# Fitting a nanobody to a DUF2795 domain

How do you grip a protein surface that is partly greasy and partly charged? Our target, a DUF2795 domain-containing protein from an Armatimonadota bacterium, offers helices lined with alanine, threonine and leucine, with arginines and an aspartate among them. A binder has to cover the nonpolar parts without stranding a charge away from water.

The target: MAAYVGTRTTAQLAAYLEDIIFPCSRKELLRCAEDNEAPDAILDAIEDLPERRYSNLADILTSLARLTGVAGHAR

The starting nanobody: QVQLQESGGGLVQAGGSLRLSCAASGSTSSNNDTGWYRQAPGKQRELLASISSDGDTYYADSVKDRFTISRDNAKNTVYLQINSLKPEDTAVYYCNSLIVDEGLNLLDYWGQGTQVTVSS

The predicted pose of the binder on its target:
């Protein structure tokens, strides 16, 4: 069973983006996550994000949730 | 607590169009992302399109030239215009709203779904 990582995953992701300055691009997100030593799974997810300007952390978290299917959970 | 109500589905001929609506009520927030999904019998639910609080949109490749998502914030309603419909678009269409609260909790809400049936 894949562990449910909703709140924990969003908090972990926020930590990998701690120094990000908004608005930002996907490239800036990737660089920030790399600098904070995000695991390959996180870096891969960021690479798959739509190319657009991201205005705040919530914007990134919701976009990643759509991409990874977290929103499909029964919670 | 947010409640979502889909509407606008129905029976339509191939080549036709429908506009689906997702009306939000309750403790609504302007800082949300809304997505449209569909699920045909025996298939997994698939993301079709989404719109962020800033109005940025995403479309799945399968629908990007035929579907358009839009938001009317005054009505707390997100629309999905679905054009050039094909029998393979037959499915239940669902909307989902994502909200990130001040504690960085991801909250999601689903509507009940609206049936779209495309006849050949």
């Amino acid at each position: 069973m894949a562990a449910y990582v909703g709140t924990r995953t969003t908090a972990q992701l926020a930590a990998y983006l701690e120094d990000i300055i908004f608005p930002c691009s996907r490239k800036e997100l990737l660089r920030c996550a790399e600098d904070n030593e995000a695991p390959d799974a996180i870096l891969d997810a960021i690479e798959d994000l739509p190319e657009r300007r991201y205005s705040n952390l919530a914007d990134i978290l919701t976009s990643l949730a759509r991409l990874t299917g977290v929103a499909g959970h029964a919670r | 607590q947010v409640q979502l109500q889909e509407s606008g589905g129905g029976l339509v001929q191939a080549g036709g169009s429908l506009r689906l609506s997702c009306a939000a009520s309750g403790s609504t927030s302007s800082n949300n992302d809304t997505g449209w999904y569909r699920q045909a019998p025996g298939k997994q639910r698939e993301l079709l399109a989404s719109i962020s609080s800033d109005g940025d949109t995403y479309y799945a490749d399968s629908v990007k030239d035929r579907f358009t998502i839009s938001r009317d914030n005054a009505k707390n309603t997100v629309y999905l215009q679905i054009n050039s419909l094909k029998p393979e678009d037959t499915a239940v269409y669902y909307c989902n709203s994502l909200i990130v609260d001040e504690g960085l909790n991801l909250l999601d809400y689903w509507g009940q779904g609206t049936q779209v049936t495309v006849s050949s």

Numbering runs sequentially along each chain, with no antibody scheme. Every structure and outcome here comes from computation, and none has been measured.

At the outset, the binder's D33, Y37, L47 and N96 gather around target R66, while its D56 pairs with target R52. From CDR3, L98, V100 and L104 lie against the helices. Each step makes substitutions in the binder and compares the result with the best design so far.

## L98I

L98I ranks about level with the starting design, which we keep. This CDR3 leucine rests on target T62, R66 and A71. Isoleucine holds all three and adds A65, while other contacts come and go. The position appears to accept either shape of this nonpolar side chain.

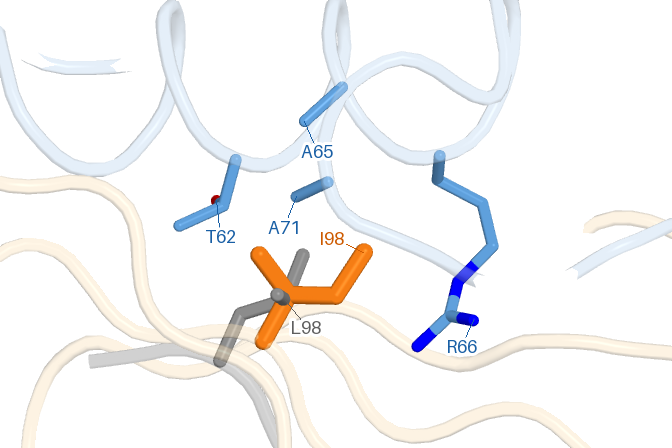
L98I beside target T62, A65, R66 and A71, with the old side chain gray, the new one orange and the target blue, as in all close-ups. Dashes in these pictures mark polar contacts in a single prediction; the discussion ignores those that don't recur across predictions.

## D108L

D108L scores far below the start. The CDR3 aspartate only brushes target A71, H73 and R75, yet with leucine the binder has no reliable pose. A negative charge near R75 may matter, or the loop may need a polar residue here; such light contacts cannot settle it.

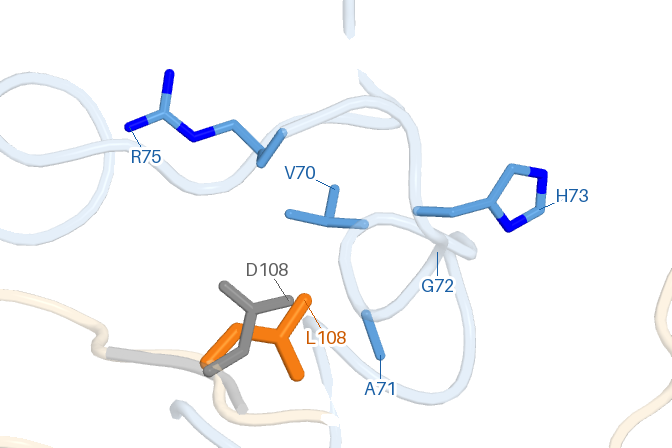
D108L near target A71, H73 and R75.

## N31I/T57A

N31I/T57A ranks higher and becomes the best design so far. In CDR1, N31 grazes target N56 and A58, whereas isoleucine makes no lasting contact. CDR2 position 57 makes none before or after. Elsewhere, binder L106 gains target V5 and binder W110 gains H73. The benefit may be indirect, and we cannot assign it to either substitution.

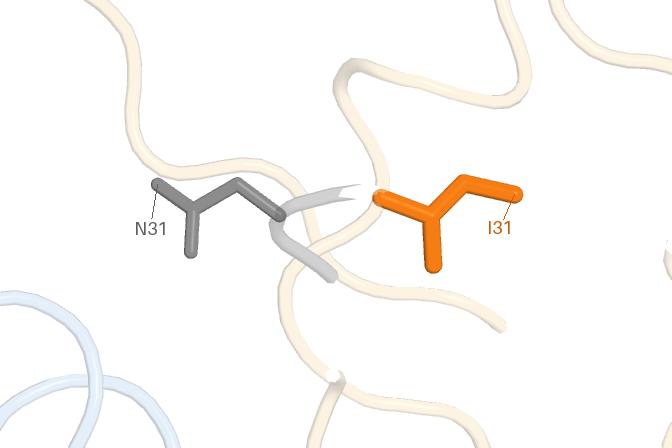
N31I, with the old binder laid onto the new pose and no target residue close enough to draw.

## L107Y

With L107Y the ranking is essentially unchanged, so we keep leucine. Neither residue holds a steady contact from this CDR3 position. Its neighbor L106 trades target V5 for L61 and A65, and binder W110 leaves H73, to no net advantage.

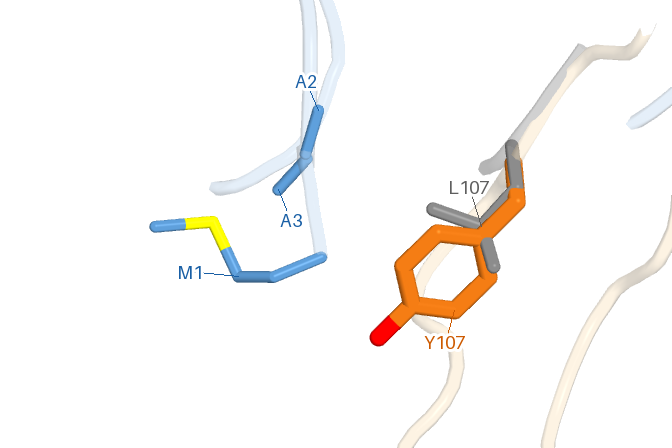
L107Y near target M1, A2 and A3.

## L98N/N105D

L98N/N105D ranks much lower, with no dependable pose. Binder L98 has been lying against target T62 and R66, and N105 hydrogen bonds to target T7. Making the first polar and the second charged could disturb both CDR3 contacts, but we cannot separate the effects.

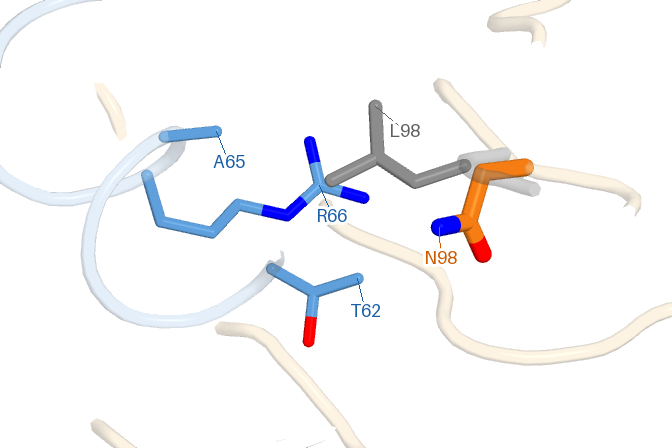
L98N, laid onto the earlier design's pose, beside target T62, A65 and R66.

## D33Y

D33Y scores far below the best design so far. Look at what this CDR1 aspartate does: it touches target T62 and holds R66 through a salt bridge and a backbone hydrogen bond. Tyrosine removes the charge and adds bulk, and no convincing pose remains. The ion pair is probably central.

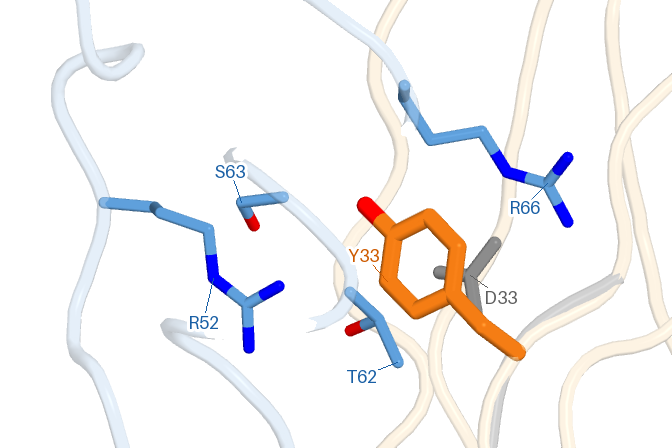
D33Y, laid onto the earlier design's pose, among target R52, T62, S63 and R66.

## N32L/N96D

The pair N32L/N96D also ranks far lower and finds no settled pose. Binder N32 only skims target A58 and T62, while N96, in CDR3, hydrogen bonds to R66. Aspartate might seem a natural partner for arginine, but it loses the amide's ability to donate a hydrogen bond. Either substitution could be responsible.

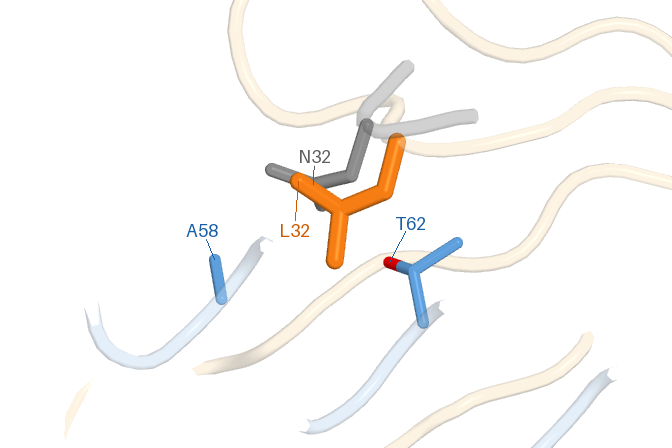
N32L beside target A58 and T62.

## D54G

D54G scores above the best design so far, and we carry it forward. The CDR2 aspartate hydrogen bonds to target S55 but sits close to another negative charge, target D59. Glycine gives up both interactions. Relief of that repulsion plausibly outweighs the lost bond, even though binder D56 now lies near D59 and binder W110 leaves H73.

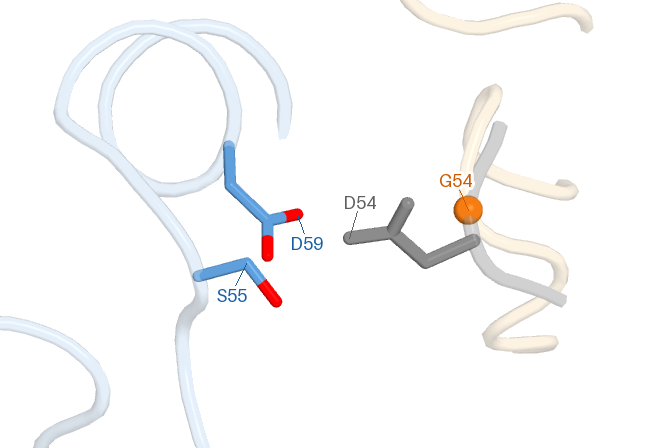
D54G beside target S55 and D59.

## N32D

N32D ranks higher again and joins the design. Where asparagine skims target A58 and T62, aspartate settles against A58. The pose shifts: binder D33 now packs against R66 and D108 against H73, while L104 leaves target L57. Since the new charge forms no salt bridge, the gain may come from this reseating.

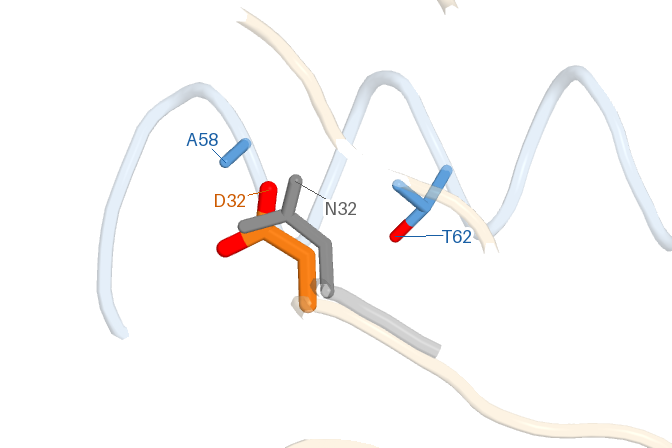
N32D beside target A58 and T62.

## L104R

L104R scores far below our updated design. The CDR3 leucine sits on target A11; arginine reaches A14 and L57 instead. As the binder moves, it gains contacts with target A71 and G72, but its D33 stops packing against R66 and its D108 leaves H73. A long, charged side chain seems ill suited to this nonpolar patch.

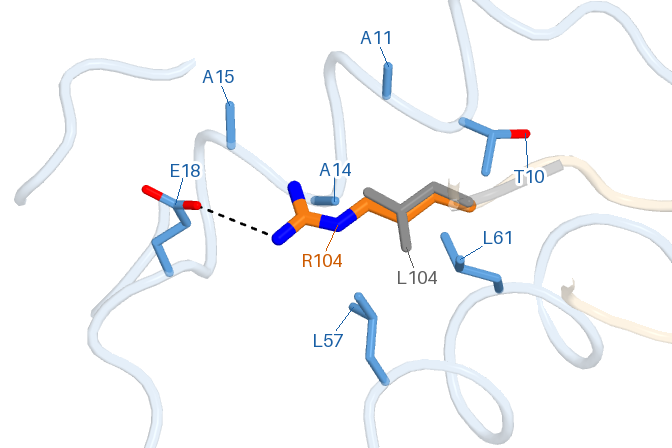
L104R among target A11, A14, E18 and L57.

## Y58V

Y58V ranks lower. The CDR2 tyrosine lies against target L67, while the smaller valine meets P50 in a shifted pose. Binder L104 regains target L57, but binder D108 loses H73. The ring probably supplies reach toward L67 that valine lacks.

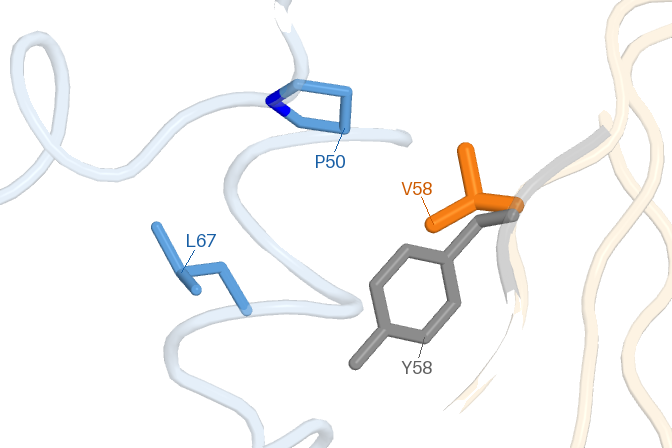
Y58V near target P50 and L67.

## T34P/G35S

T34P/G35S scores far below the best design so far, and its placement becomes uncertain. Both original CDR1 residues make only glancing contact with target R66, but they directly follow binder D33. Proline restricts the backbone and serine adds a side chain where there was none, so either might disturb the arginine's surroundings.

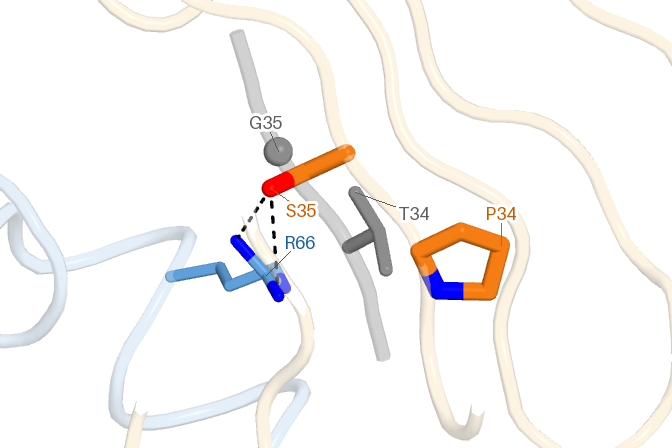
T34P/G35S beside target R66.

## D32M/L104T

D32M/L104T ranks much lower. Methionine extends the CDR1 contact from target A58 to D59 and T62. Threonine, however, gives up leucine's hold on target A11 and only brushes R8, T9 and T10. In the altered pose, binder L106 gains a backbone hydrogen bond to R8, and binder N105 leaves T7. Added contacts do not guarantee improvement, though the loss could stem from either substitution.

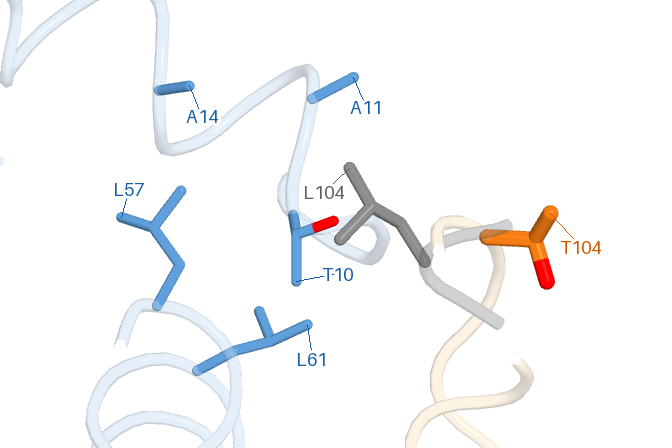
L104T among target T10, A11, A14, L57 and L61.

## D56P

D56P scores below the best design so far. Proline still touches target R52 from CDR2, but loses aspartate's salt bridge to it. The binder shifts, gaining contacts with target A71 and G72 while loosening at R66, T7 and H73. Compare D54G: both remove a charge near target D59, but this charge has a positive partner, which probably makes it worth keeping. Proline's rigidity may also contribute.

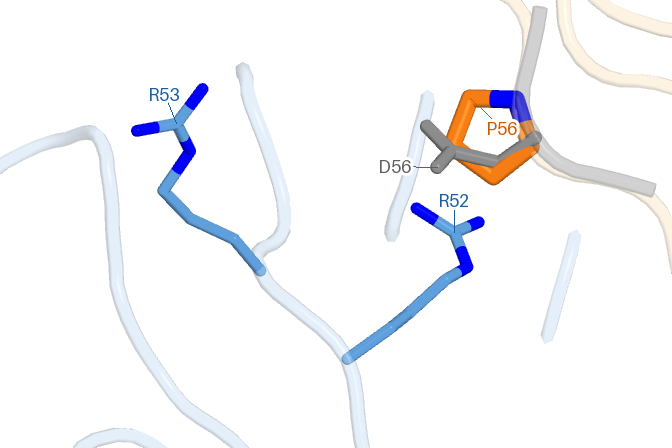
D56P beside target R52 and R53.

## Y58L/V100H

Y58L/V100H ranks far lower and yields no trustworthy pose. It replaces both the ring on target L67 and the CDR3 valine on target A58 and L61. Histidine is larger and more polar than valine and may fit poorly there, but we have already seen that replacing Y58 alone can be costly.

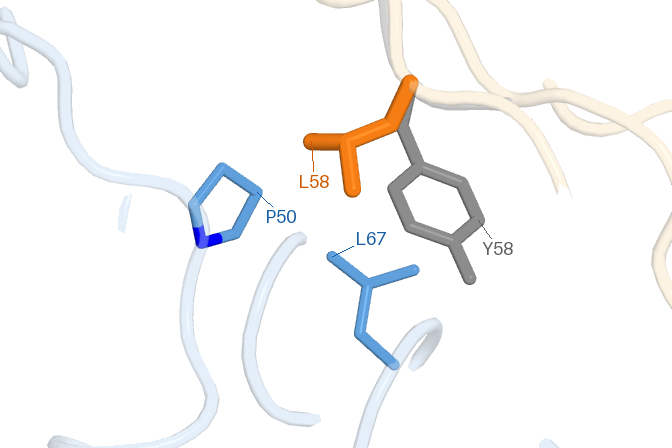
Y58L, laid onto the earlier design's pose, near target P50 and L67.

## T34Y

T34Y ranks lower. Tyrosine, like threonine, hardly reaches target R66, yet the pose moves. Binder D33 loses its packing on R66, binder N96 loses its backbone hydrogen bond to it, and binder N105 leaves T7. The bulky ring seems to unsettle other residues while offering nothing itself.

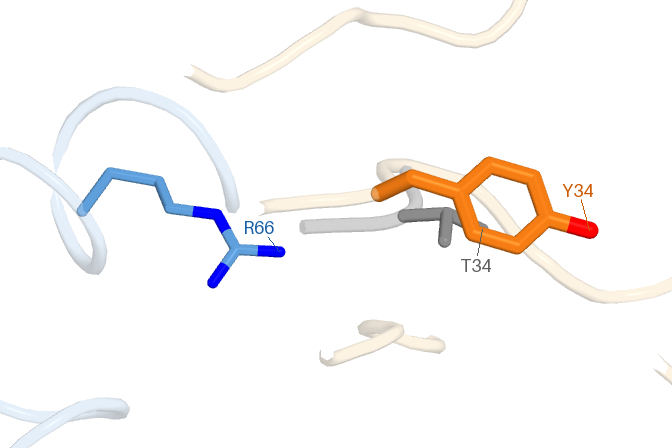
T34Y near target R66.

## S50G/L98N

S50G/L98N scores far below the best design so far, with no reliable pose. In CDR2, S50 only grazes target R66, whereas L98 rests on both T62 and R66. Both variants carrying L98N fare badly, which casts suspicion on the polar replacement, though it never appears alone.

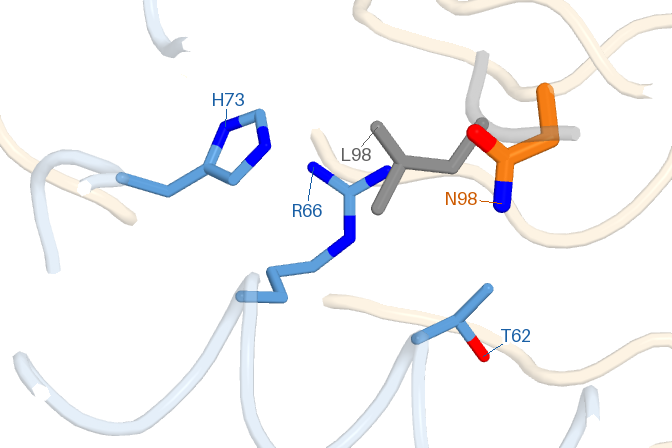
L98N, laid onto the earlier design's pose, near target T62, R66 and H73.

## V100P

V100P on its own ranks far lower. Valine covers target A58 and L61, and with proline the binder has no well-defined placement. Because both are small and nonpolar, the likely problem is shape: proline constrains the CDR3 backbone and removes its amide hydrogen.

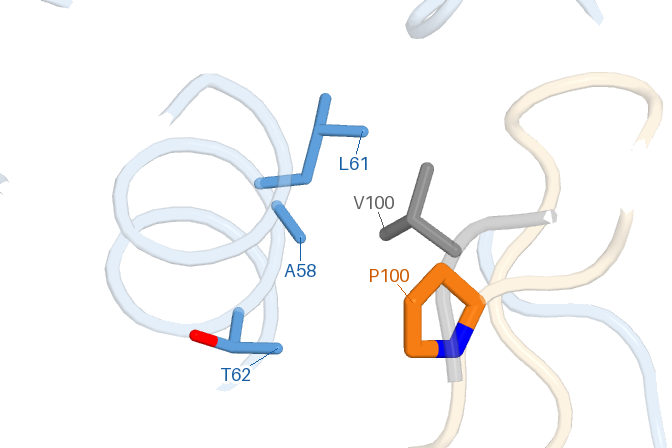
V100P beside target A58, L61 and T62.

## L104V

L104V scores far below the best design so far. Valine keeps the contact with target A11 and even adds a backbone hydrogen bond to T10. But the pose shifts, and packing against target R66, T7 and H73 is lost. Taken with arginine and threonine, this suggests that leucine's length and shape matter as well as its nonpolar character.

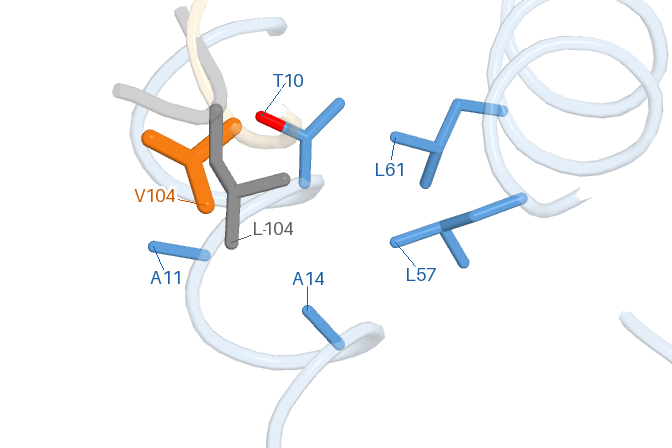
L104V among target T10, A11, A14, L57 and L61.

## The resulting design

The best design overall carries N31I/N32D/D54G/T57A. It ranks far higher than the start, and its interface is predicted with confidence.

Its sequence: QVQLQESGGGLVQAGGSLRLSCAASGSTSSIDDTGWYRQAPGKQRELLASISSGGDAYYADSVKDRFTISRDNAKNTVYLQINSLKPEDTAVYYCNSLIVDEGLNLLDYWGQGTQVTVSS

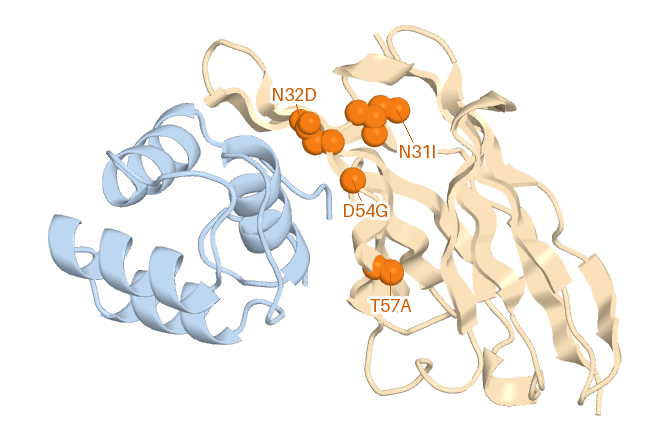
The whole final complex, with the target pale blue, the binder pale orange and the side chains that differ from the start as orange spheres.

## What this target wants

The predictions favor a binder built around target R66: aspartate at binder position 33 for the salt bridge, Y37 and N96 for hydrogen bonds, and L47 alongside. They also favor binder D56 paired with target R52, and binder D108 by H73.

Against the helices, they favor well-fitted nonpolar side chains: leucine or isoleucine at binder position 98, valine at 100, leucine at 104 and tyrosine's ring at 58. At the edges, aspartate at 32 and glycine at 54 help, as does I31 together with A57.

What to avoid, on this computed evidence, is an unpartnered negative charge at binder position 54 beside target D59, bulky rings at 33 or 34, proline at 56 or 100, and a shorter or charged side chain at 104. Judge each substitution by the whole interface, because one new contact can cost several elsewhere.